# Mutating a nanobody against the copper chaperone PCu(A)C

The target is the copper chaperone PCu(A)C from Arenimonas.

Target sequence: MLAGYALLRNRCATPQSVRSVASQDFAATTMHETLVENGVSRMREVAAVTIPAGGIATFQPGGRHLMLMRPKRALHTGDRVVLRFKLVDGREVRADFVIREQAPK

Starting nanobody, numbered sequentially along the chain: QVQLVESGGGLVQAGGSLRLSCAASGFTSSNAIVGWYRQAPGKEREFVAAIDLSDGSTYYADSVKGRFTISRDNAKNTVYLQMNSLKPEDTAVYYCAVFTFGPFGLILGGPYWGQGTQVTVSS

The two are predicted to dock like this:
């Protein structure tokens, strides 16, 4: 399954780190980043994403992104998927995502 | 239903300026983030700028810092992207995106996308 767009906002005065993402609708969910080494793009799984104090972290294809793999059920446009982000300090934050068809040109 | 309408795109010479608008409807929460993304032909859609509607905090991609300014008009549910010192590499379709917070305010649903507005910067 494919990467999605997400934005995490840290309104706290200290950095916050996300160490994992999970969903009951996918067998595997990982965070990745794209690196450019000697002009070559690579994807690498990351163990944690740190959001600076008062800052944001963005997820998008071609950059840092979420990989949602092996859906456990059929997914169609309009279906809702719950993602759970676990912070390094143990807190878990839930978000609802809606499956969307990519707009044709 | 959330709807986003971008406007203000066009053709401009390098060094010029444009102001994009994103008119948002279908949501009433001030607890949202509005972002601008852009997509050049053959490339992935990339982050440009964002504003947190709750406190006015702004964020920019490194490639546009100092040249682009995101702002909002609270009375009109409109977010603007002022683009100055435009370069040919800024040529892209610009999309407005809205990320809404869930009940606990930490993680964002969406994004909801507009249809895009073309910006073309000639050398």
């Amino acid at each position: 399954m494919l990467a999605g767009y997400a934005l995490l906002r840290n309104r706290c005065a200290t950095p916050q780190s996300v160490r994992s993402v999970a969903s009951q609708d996918f067998a595997a969910t990982t965070m990745h980043e794209t690196l450019v080494e000697n002009g070559v793009s690579r994807m690498r799984e990351v163990a944690a994403v740190t959001i600076p104090a008062g800052g944001i972290a963005t997820f998008q294809p071609g950059g840092r992104h979420l990989m949602l793999m092996r859906p456990k059920r059929a997914l169609h446009t309009g279906d809702r998927v719950v993602l759970r982000f676990k912070l390094v300090d143990g807190r878990e934050v839930r978000a609802d995502f809606v499956i969307r068809e990519q707009a044709p040109k | 239903q959330v709807q986003l309408v971008e406007s203000g795109g066009g053709l401009v010479q390098a060094g010029g300026s444009l102001r994009l608008s994103c008119a948002a409807s279908g949501f009433t929460s001030s607890n949202a983030i509005v972002g601008w993304y852009r997509q050049a032909p053959g490339k992935e859609r990339e982050f440009v700028a964002a504003i947190d509607l709750s406190d006015g905090s702004t964020y920019y991609a490194d490639s546009v810092k100092g040249r682009f300014t995101i702002s909002r008009d609270n009375a009109k549910n409109t977010v603007y992207l002022q683009m100055n010192s435009l370069k040919p590499e800024d040529t892209a379709v610009y999309y407005c995106a809205v990320f809404t917070f869930g009940p606990f305010g930490l993680i964002l649903g969406g994004p909801y996308w507009g249809q895009g507005t073309q910006v073309t910067v000639s050398s």

All structures and outcomes here are computed predictions, and none has been tested experimentally.

## 1. D52N + F101L

This mutant is a large predicted loss against the starting design, which remains the running best. The binder's Asp52, in CDR2, forms salt bridges with target Arg9 and Arg11, and Phe101, in CDR3, lies against the same arginines. Asparagine removes the charge and leucine the aromatic face. Either could matter, but the mutant has no reliable pose to inspect.

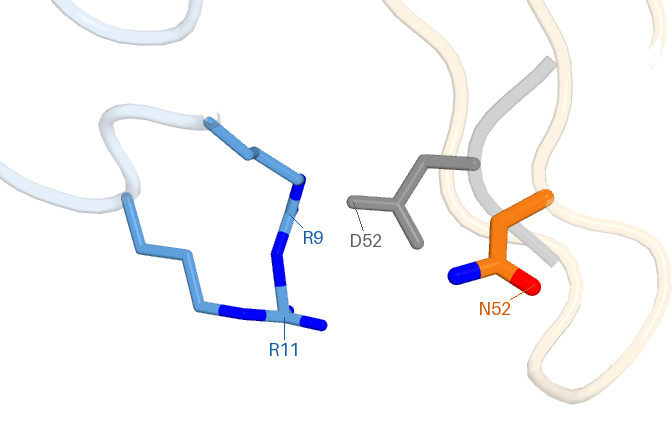
D52N near target Arg9 and Arg11, with the old side chain gray, the new one orange and target residues blue. Only one of the repeated predictions is pictured each time, with dashes for its possible hydrogen bonds; some don't hold up in repeat predictions, and the text doesn't count them.

## 2. N31Y + P111A

The result is a predicted loss, and the starting design stays. In CDR1, Asn31 hydrogen-bonds to target Arg11, while Pro111 in CDR3 rests on target Tyr5. Tyrosine may be too bulky to replace the former, and alanine may loosen the loop, though the new binding mode is too uncertain to tell.

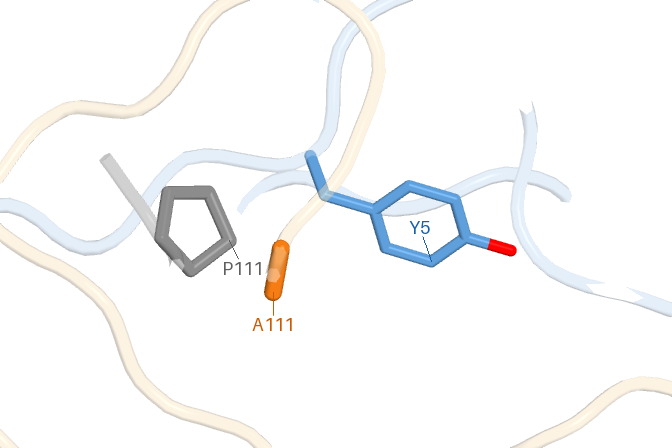
P111A beside target Tyr5.

## 3. F99Y + F104N + L106M

These CDR3 mutations bring a predicted gain and become the running best. Tyr99 keeps phenylalanine's contacts with target Ala6 and Leu7. Where Phe104 had no stable partner, Asn104 touches target Val93 and hydrogen-bonds to the backbone of Arg94. Met106 still meets Val93 and adds a backbone hydrogen bond with target Arg9.

The nanobody shifts, giving up framework contacts with target Tyr5, Thr58 and Pro61, while binder Leu108 pairs its backbone with target Leu7. CDR3 now lies along a target strand much as a neighbouring β-strand would. That may explain the gain, though no single mutation can be credited.

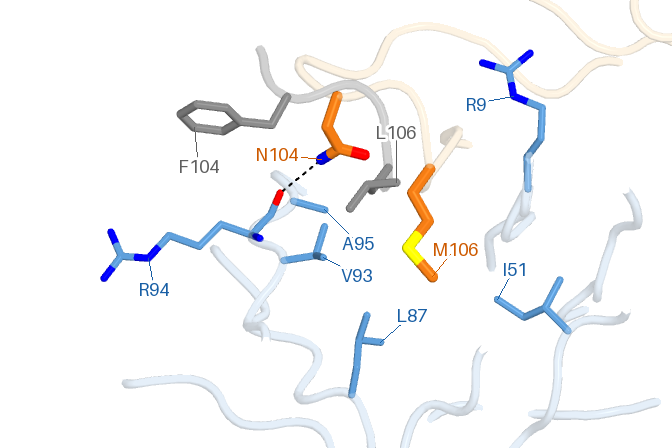
L106M and F104N with target Arg9, Ile51, Leu87, Val93, Arg94 and Ala95.

## 4. Y99L + G110L

A large predicted loss follows, leaving mutant 3 the running best. Leucine removes the ring with which binder Tyr99 covers target Ala6 and Leu7. Gly110 only grazes target Tyr5, Ala6 and Arg100, but a side chain there could crowd the strand or restrict the loop. Without a dependable pose, both explanations are tentative.

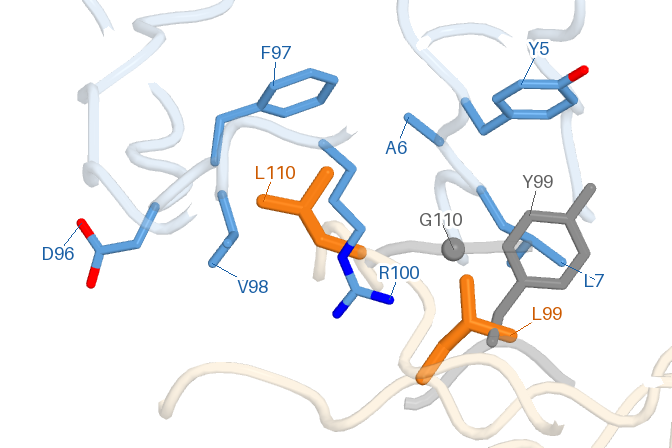
G110L and Y99L near target Tyr5, Ala6, Leu7, Phe97 and Arg100.

## 5. G105D + I107V + L108F

Together these give a large predicted gain and are carried forward. The binder's Asp105 keeps the backbone hydrogen bond to target Arg9 and brings a negative charge near it. The smaller Val107 retains target Leu8, Phe85 and Ala95, and trades Val93 for Phe97. Phe108 preserves the backbone pairing with target Leu7 and lays its ring against Arg9.

Nearby, binder Met106 reaches target Ile51, and Gly110 pairs its backbone with target Tyr5. A longer strand pairing and a better hydrophobic fit plausibly share the credit.

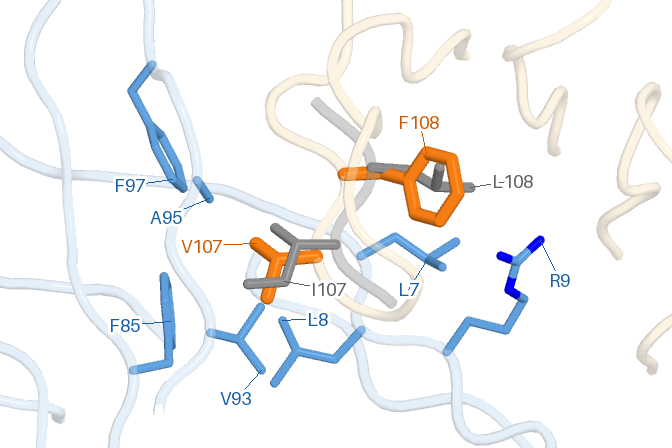
I107V and L108F among target Leu7, Leu8, Arg9, Phe85, Val93, Ala95 and Phe97.

## 6. G110Q + P111D

Against mutant 5, this is a large predicted loss and is discarded. Binder Asp111 adds a salt bridge to target Arg100, but Gln110 loses glycine's backbone bonds with target Tyr5 and Ala6. Binder Met106 also loses its bond with target Arg9, and Val107 leaves Leu8 and Phe85. The new charge pair and other scattered contacts apparently cannot make up for the disturbed strand.

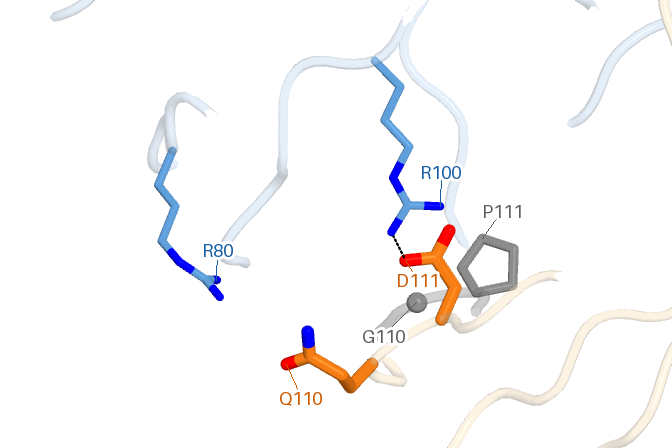
G110Q + P111D with target Arg80 and Arg100, the old binder laid onto the new pose.

## 7. Y99F + N104D + Y112W

Mutant 5 stays ahead, as this combination is a large predicted loss. Binder Phe99 keeps target Ala6 and Leu7. Asp104 still touches target Val93 but drops the hydrogen bond to the Arg94 backbone, perhaps because aspartate lacks asparagine's donor group. In CDR3, Trp112 only brushes target Arg100, which tyrosine lay against. Binder Gly110 also loses its bond with target Tyr5.

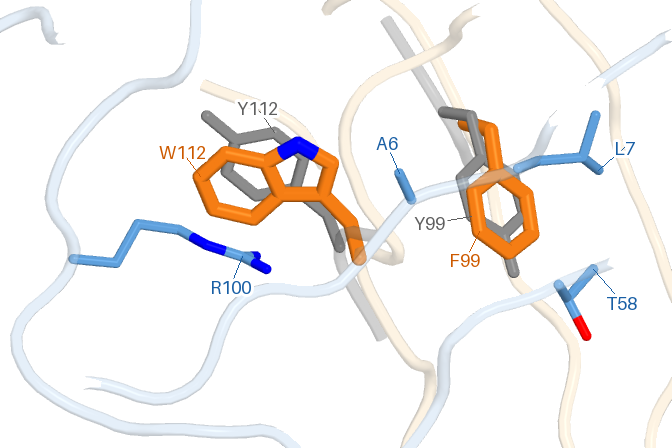
Y99F and Y112W with target Ala6, Leu7, Thr58 and Arg100.

## 8. Y59I + F108M

The pair produces a large predicted loss and is not kept. In CDR2, Ile59 retains tyrosine's contacts with target Gly55 and Ile56. Met108 keeps its backbone bond, but its side chain lies on target Leu7 instead of Arg9. Despite new hydrogen bonds to the target arginines elsewhere, binder Gly110 again parts from target Tyr5, suggesting that this end of the pairing is easily disturbed.

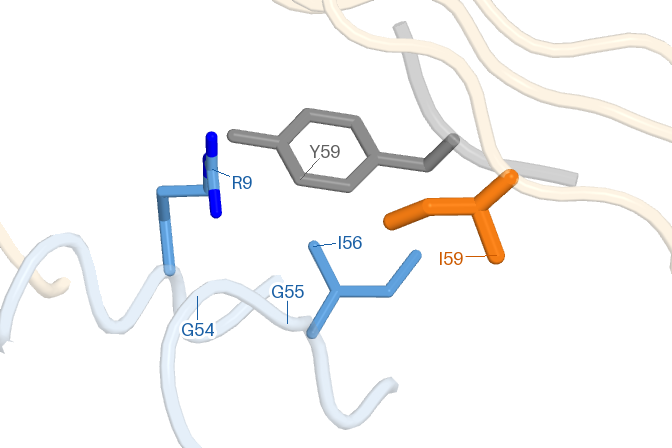
Y59I near target Arg9, Gly54, Gly55 and Ile56.

## 9. L53S + G102T

Here the outcome is a predicted gain, making this the running best. Neither binder position, 53 in CDR2 or 102 in CDR3, touches the target consistently before or after, so the contacts do not explain it. Removing a possibly exposed leucine or stiffening the loop could help indirectly.

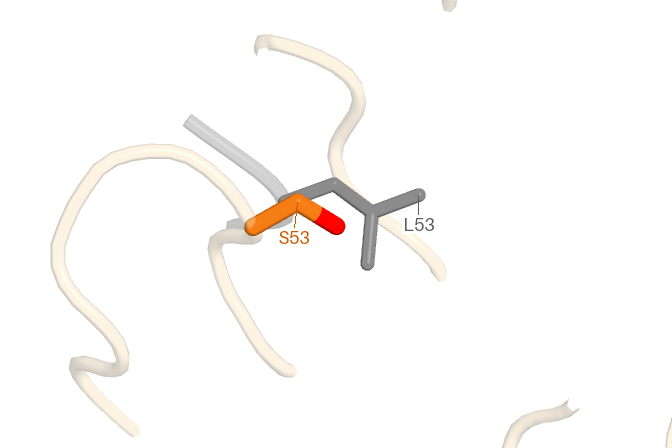
L53S, with no target residue close enough to be drawn.

## 10. M106L + F108L + G109S

Relative to mutant 9, these mutations amount to a large predicted loss and are dropped. Binder Leu106 keeps target Ile51 and Leu87 while exchanging Val93 for Leu8, and Leu108 keeps phenylalanine's partners. In CDR3, Gly109 skims target Tyr5, Ala6 and Phe97, whereas Ser109 skims Asp96. The neighbouring Gly110 loses its bond with target Tyr5, which may matter more than the modest changes in packing.

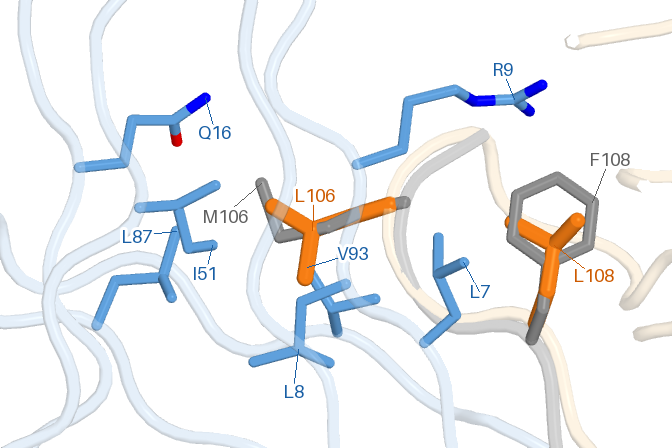
M106L and F108L among target Leu7, Leu8, Arg9, Ile51, Leu87 and Val93.

## 11. S54Q + Y59W + N104F

This mutant shows a large predicted loss, so mutant 9 stands. In CDR2, Gln54 preserves the hydrogen bond to target Arg11, and Trp59 adds contact with Arg9. Phe104 lies on target Arg94 and Ala95 but cannot make asparagine's hydrogen bond. Binder Asp105 loses its hydrogen bond and a salt bridge that it makes with Arg9 in the running best, while Asp55 gains a salt bridge there. The larger rings may rearrange this site at CDR3's expense.

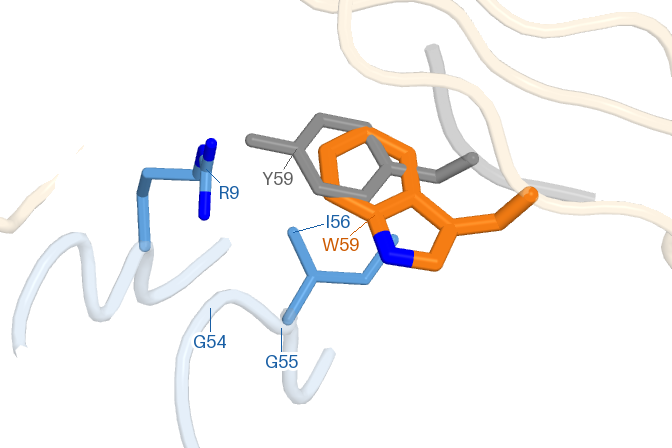
Y59W beside target Arg9, Gly54, Gly55 and Ile56.

## 12. Y99R + V107I + F108H

The prediction is a large loss, with no trustworthy pose, and nothing is retained. Binder Arg99 puts a charge where tyrosine covers target Ala6 and Leu7, and His108 puts a more polar ring where phenylalanine covers Leu7 and Arg9. These seem likelier causes than Ile107, which occupied the hydrophobic patch around target Leu8 in earlier designs.

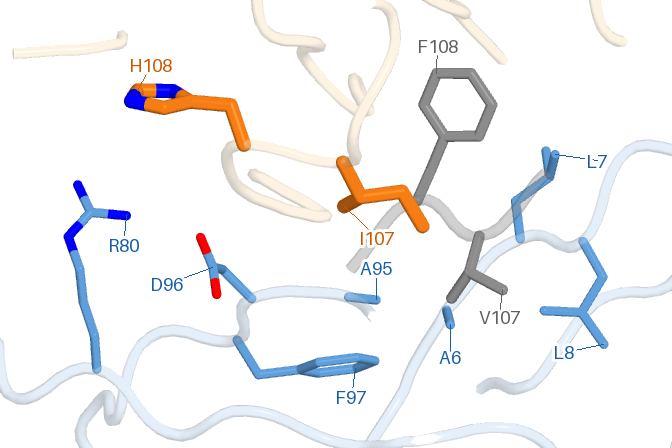
V107I and F108H laid onto the earlier pose, near target Ala6, Leu7, Leu8, Ala95 and Phe97.

## 13. D105G + G109S

This pair registers a predicted loss and is set aside. Binder Gly105 gives up aspartate's salt bridges with target Arg9 and Arg11, along with the backbone bond to Arg9. Ser109 gains a hydrogen bond to the target Asp96 backbone and contact with Phe97, but binder Gly110 loses its bond with target Ala6. Weaker charge pairing and weaker strand pairing could both contribute.

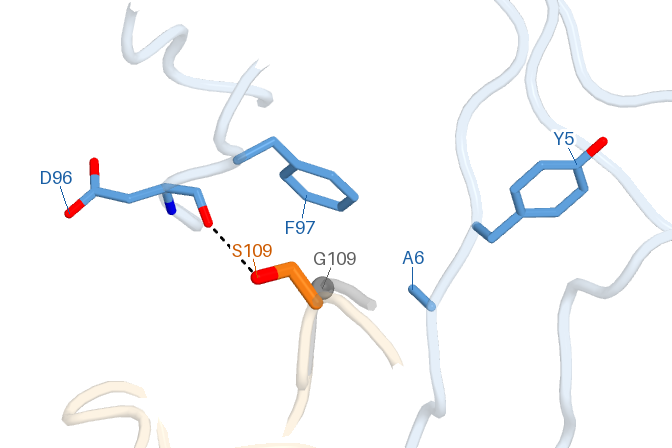
G109S near target Tyr5, Ala6, Asp96 and Phe97.

## 14. D55G + G110Y + Y112F

A predicted loss leaves mutant 9 in place. In CDR2, Gly55 forfeits the salt bridge to target Arg11. Tyr110 lies against target Tyr5 and Arg100 and keeps the backbone bond with Tyr5, but not with Ala6. Binder Phe112 has little contact left with Arg100. Position 110 can therefore hold a ring, though here with incomplete pairing.

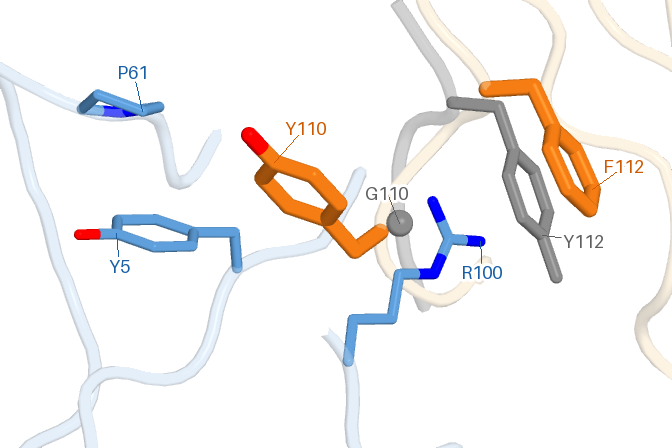
G110Y and Y112F with target Tyr5, Pro61 and Arg100.

## 15. N104Y + V107R

These mutations cause a large predicted loss and are rejected. Binder Val107 sits among target Leu8, Phe85, Val93, Ala95 and Phe97, a nonpolar patch probably ill suited to a long, charged arginine. Tyr104 also removes the amide that bonds to the target Arg94 backbone. No convincing pose emerges to separate the effects.

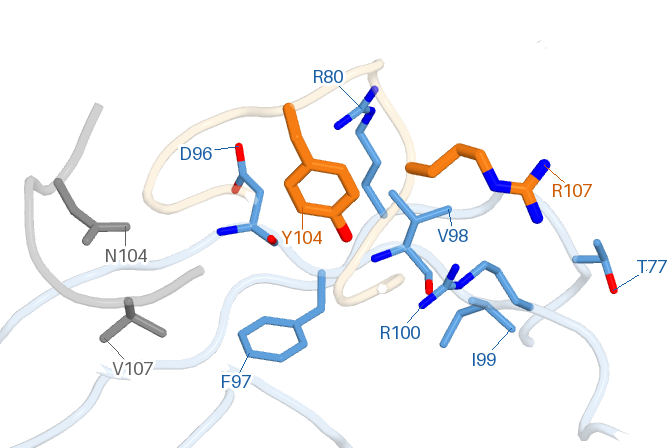
V107R and N104Y laid onto the earlier pose, near target Arg80, Asp96, Phe97 and Arg100.

## 16. A50F + G110V

The outcome is a large predicted loss, and the running best is unchanged. In CDR2, Phe50 reaches target Leu7 and Thr58, where alanine had no lasting contact. However, the nanobody shifts, Val110 loses the backbone bonds with target Tyr5 and Ala6, and binder Asp52 loses its salt bridge to Arg11. The new ring may push the partners out of alignment, or valine may distort the loop.

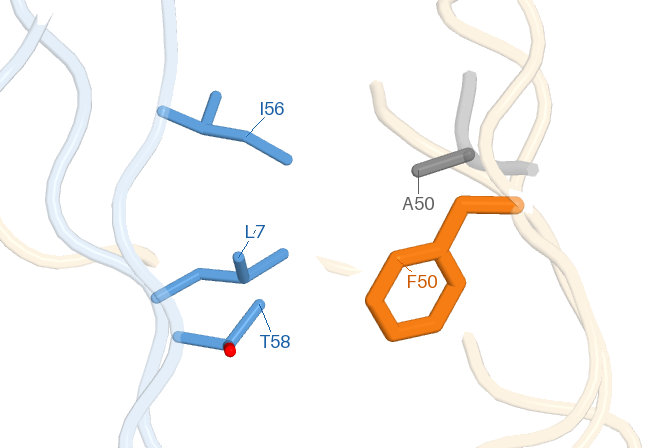
A50F beside target Leu7, Ile56 and Thr58.

## What this target wants from a binder

The best design overall is mutant 9, a large predicted gain over the start, with a confidently modelled interface. It carries L53S + F99Y + G102T + F104N + G105D + L106M + I107V + L108F.

Final sequence: QVQLVESGGGLVQAGGSLRLSCAASGFTSSNAIVGWYRQAPGKEREFVAAIDSSDGSTYYADSVKGRFTISRDNAKNTVYLQMNSLKPEDTAVYYCAVYTFTPNDMVFGGPYWGQGTQVTVSS

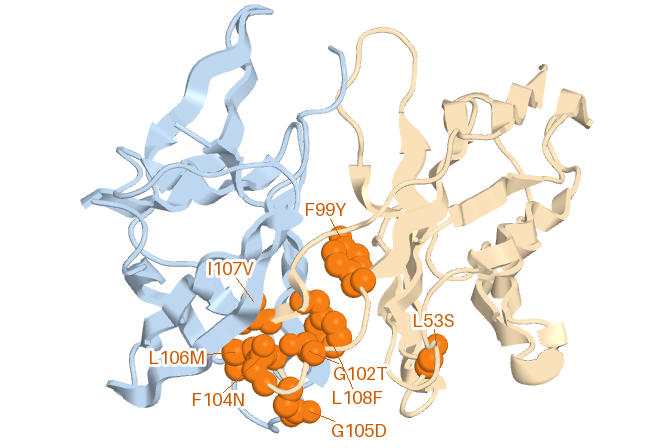
The final complex, with the target pale blue, the binder pale orange and side chains that differ from the start as orange spheres.

The predictions favor a CDR3 that pairs its backbone with the target from Tyr5 to Arg9, through binder positions 106, 108 and 110. Hydrophobic side chains support this pairing: Met106 against target Ile51, Leu87 and Val93, a compact Val107 in the patch around Leu8 and Phe85, and rings at binder positions 99 and 108 over Leu7.

Target Arg9 and Arg11 appear to want acidic partners, supplied by binder Asp52, Asp55 and Asp105. At the edges, binder Asn104 bonds to the target Arg94 backbone, Tyr112 rests on Arg100, and Tyr59 and framework Phe47 cover Ile56.

Because mutations came in groups, these preferences are inferences. The predictions argue against positive charge at binder positions 99 and 107, removing the aspartates, and replacing Gly109 or Gly110. Added contacts repeatedly fail to bring a predicted gain when the backbone pairing frays.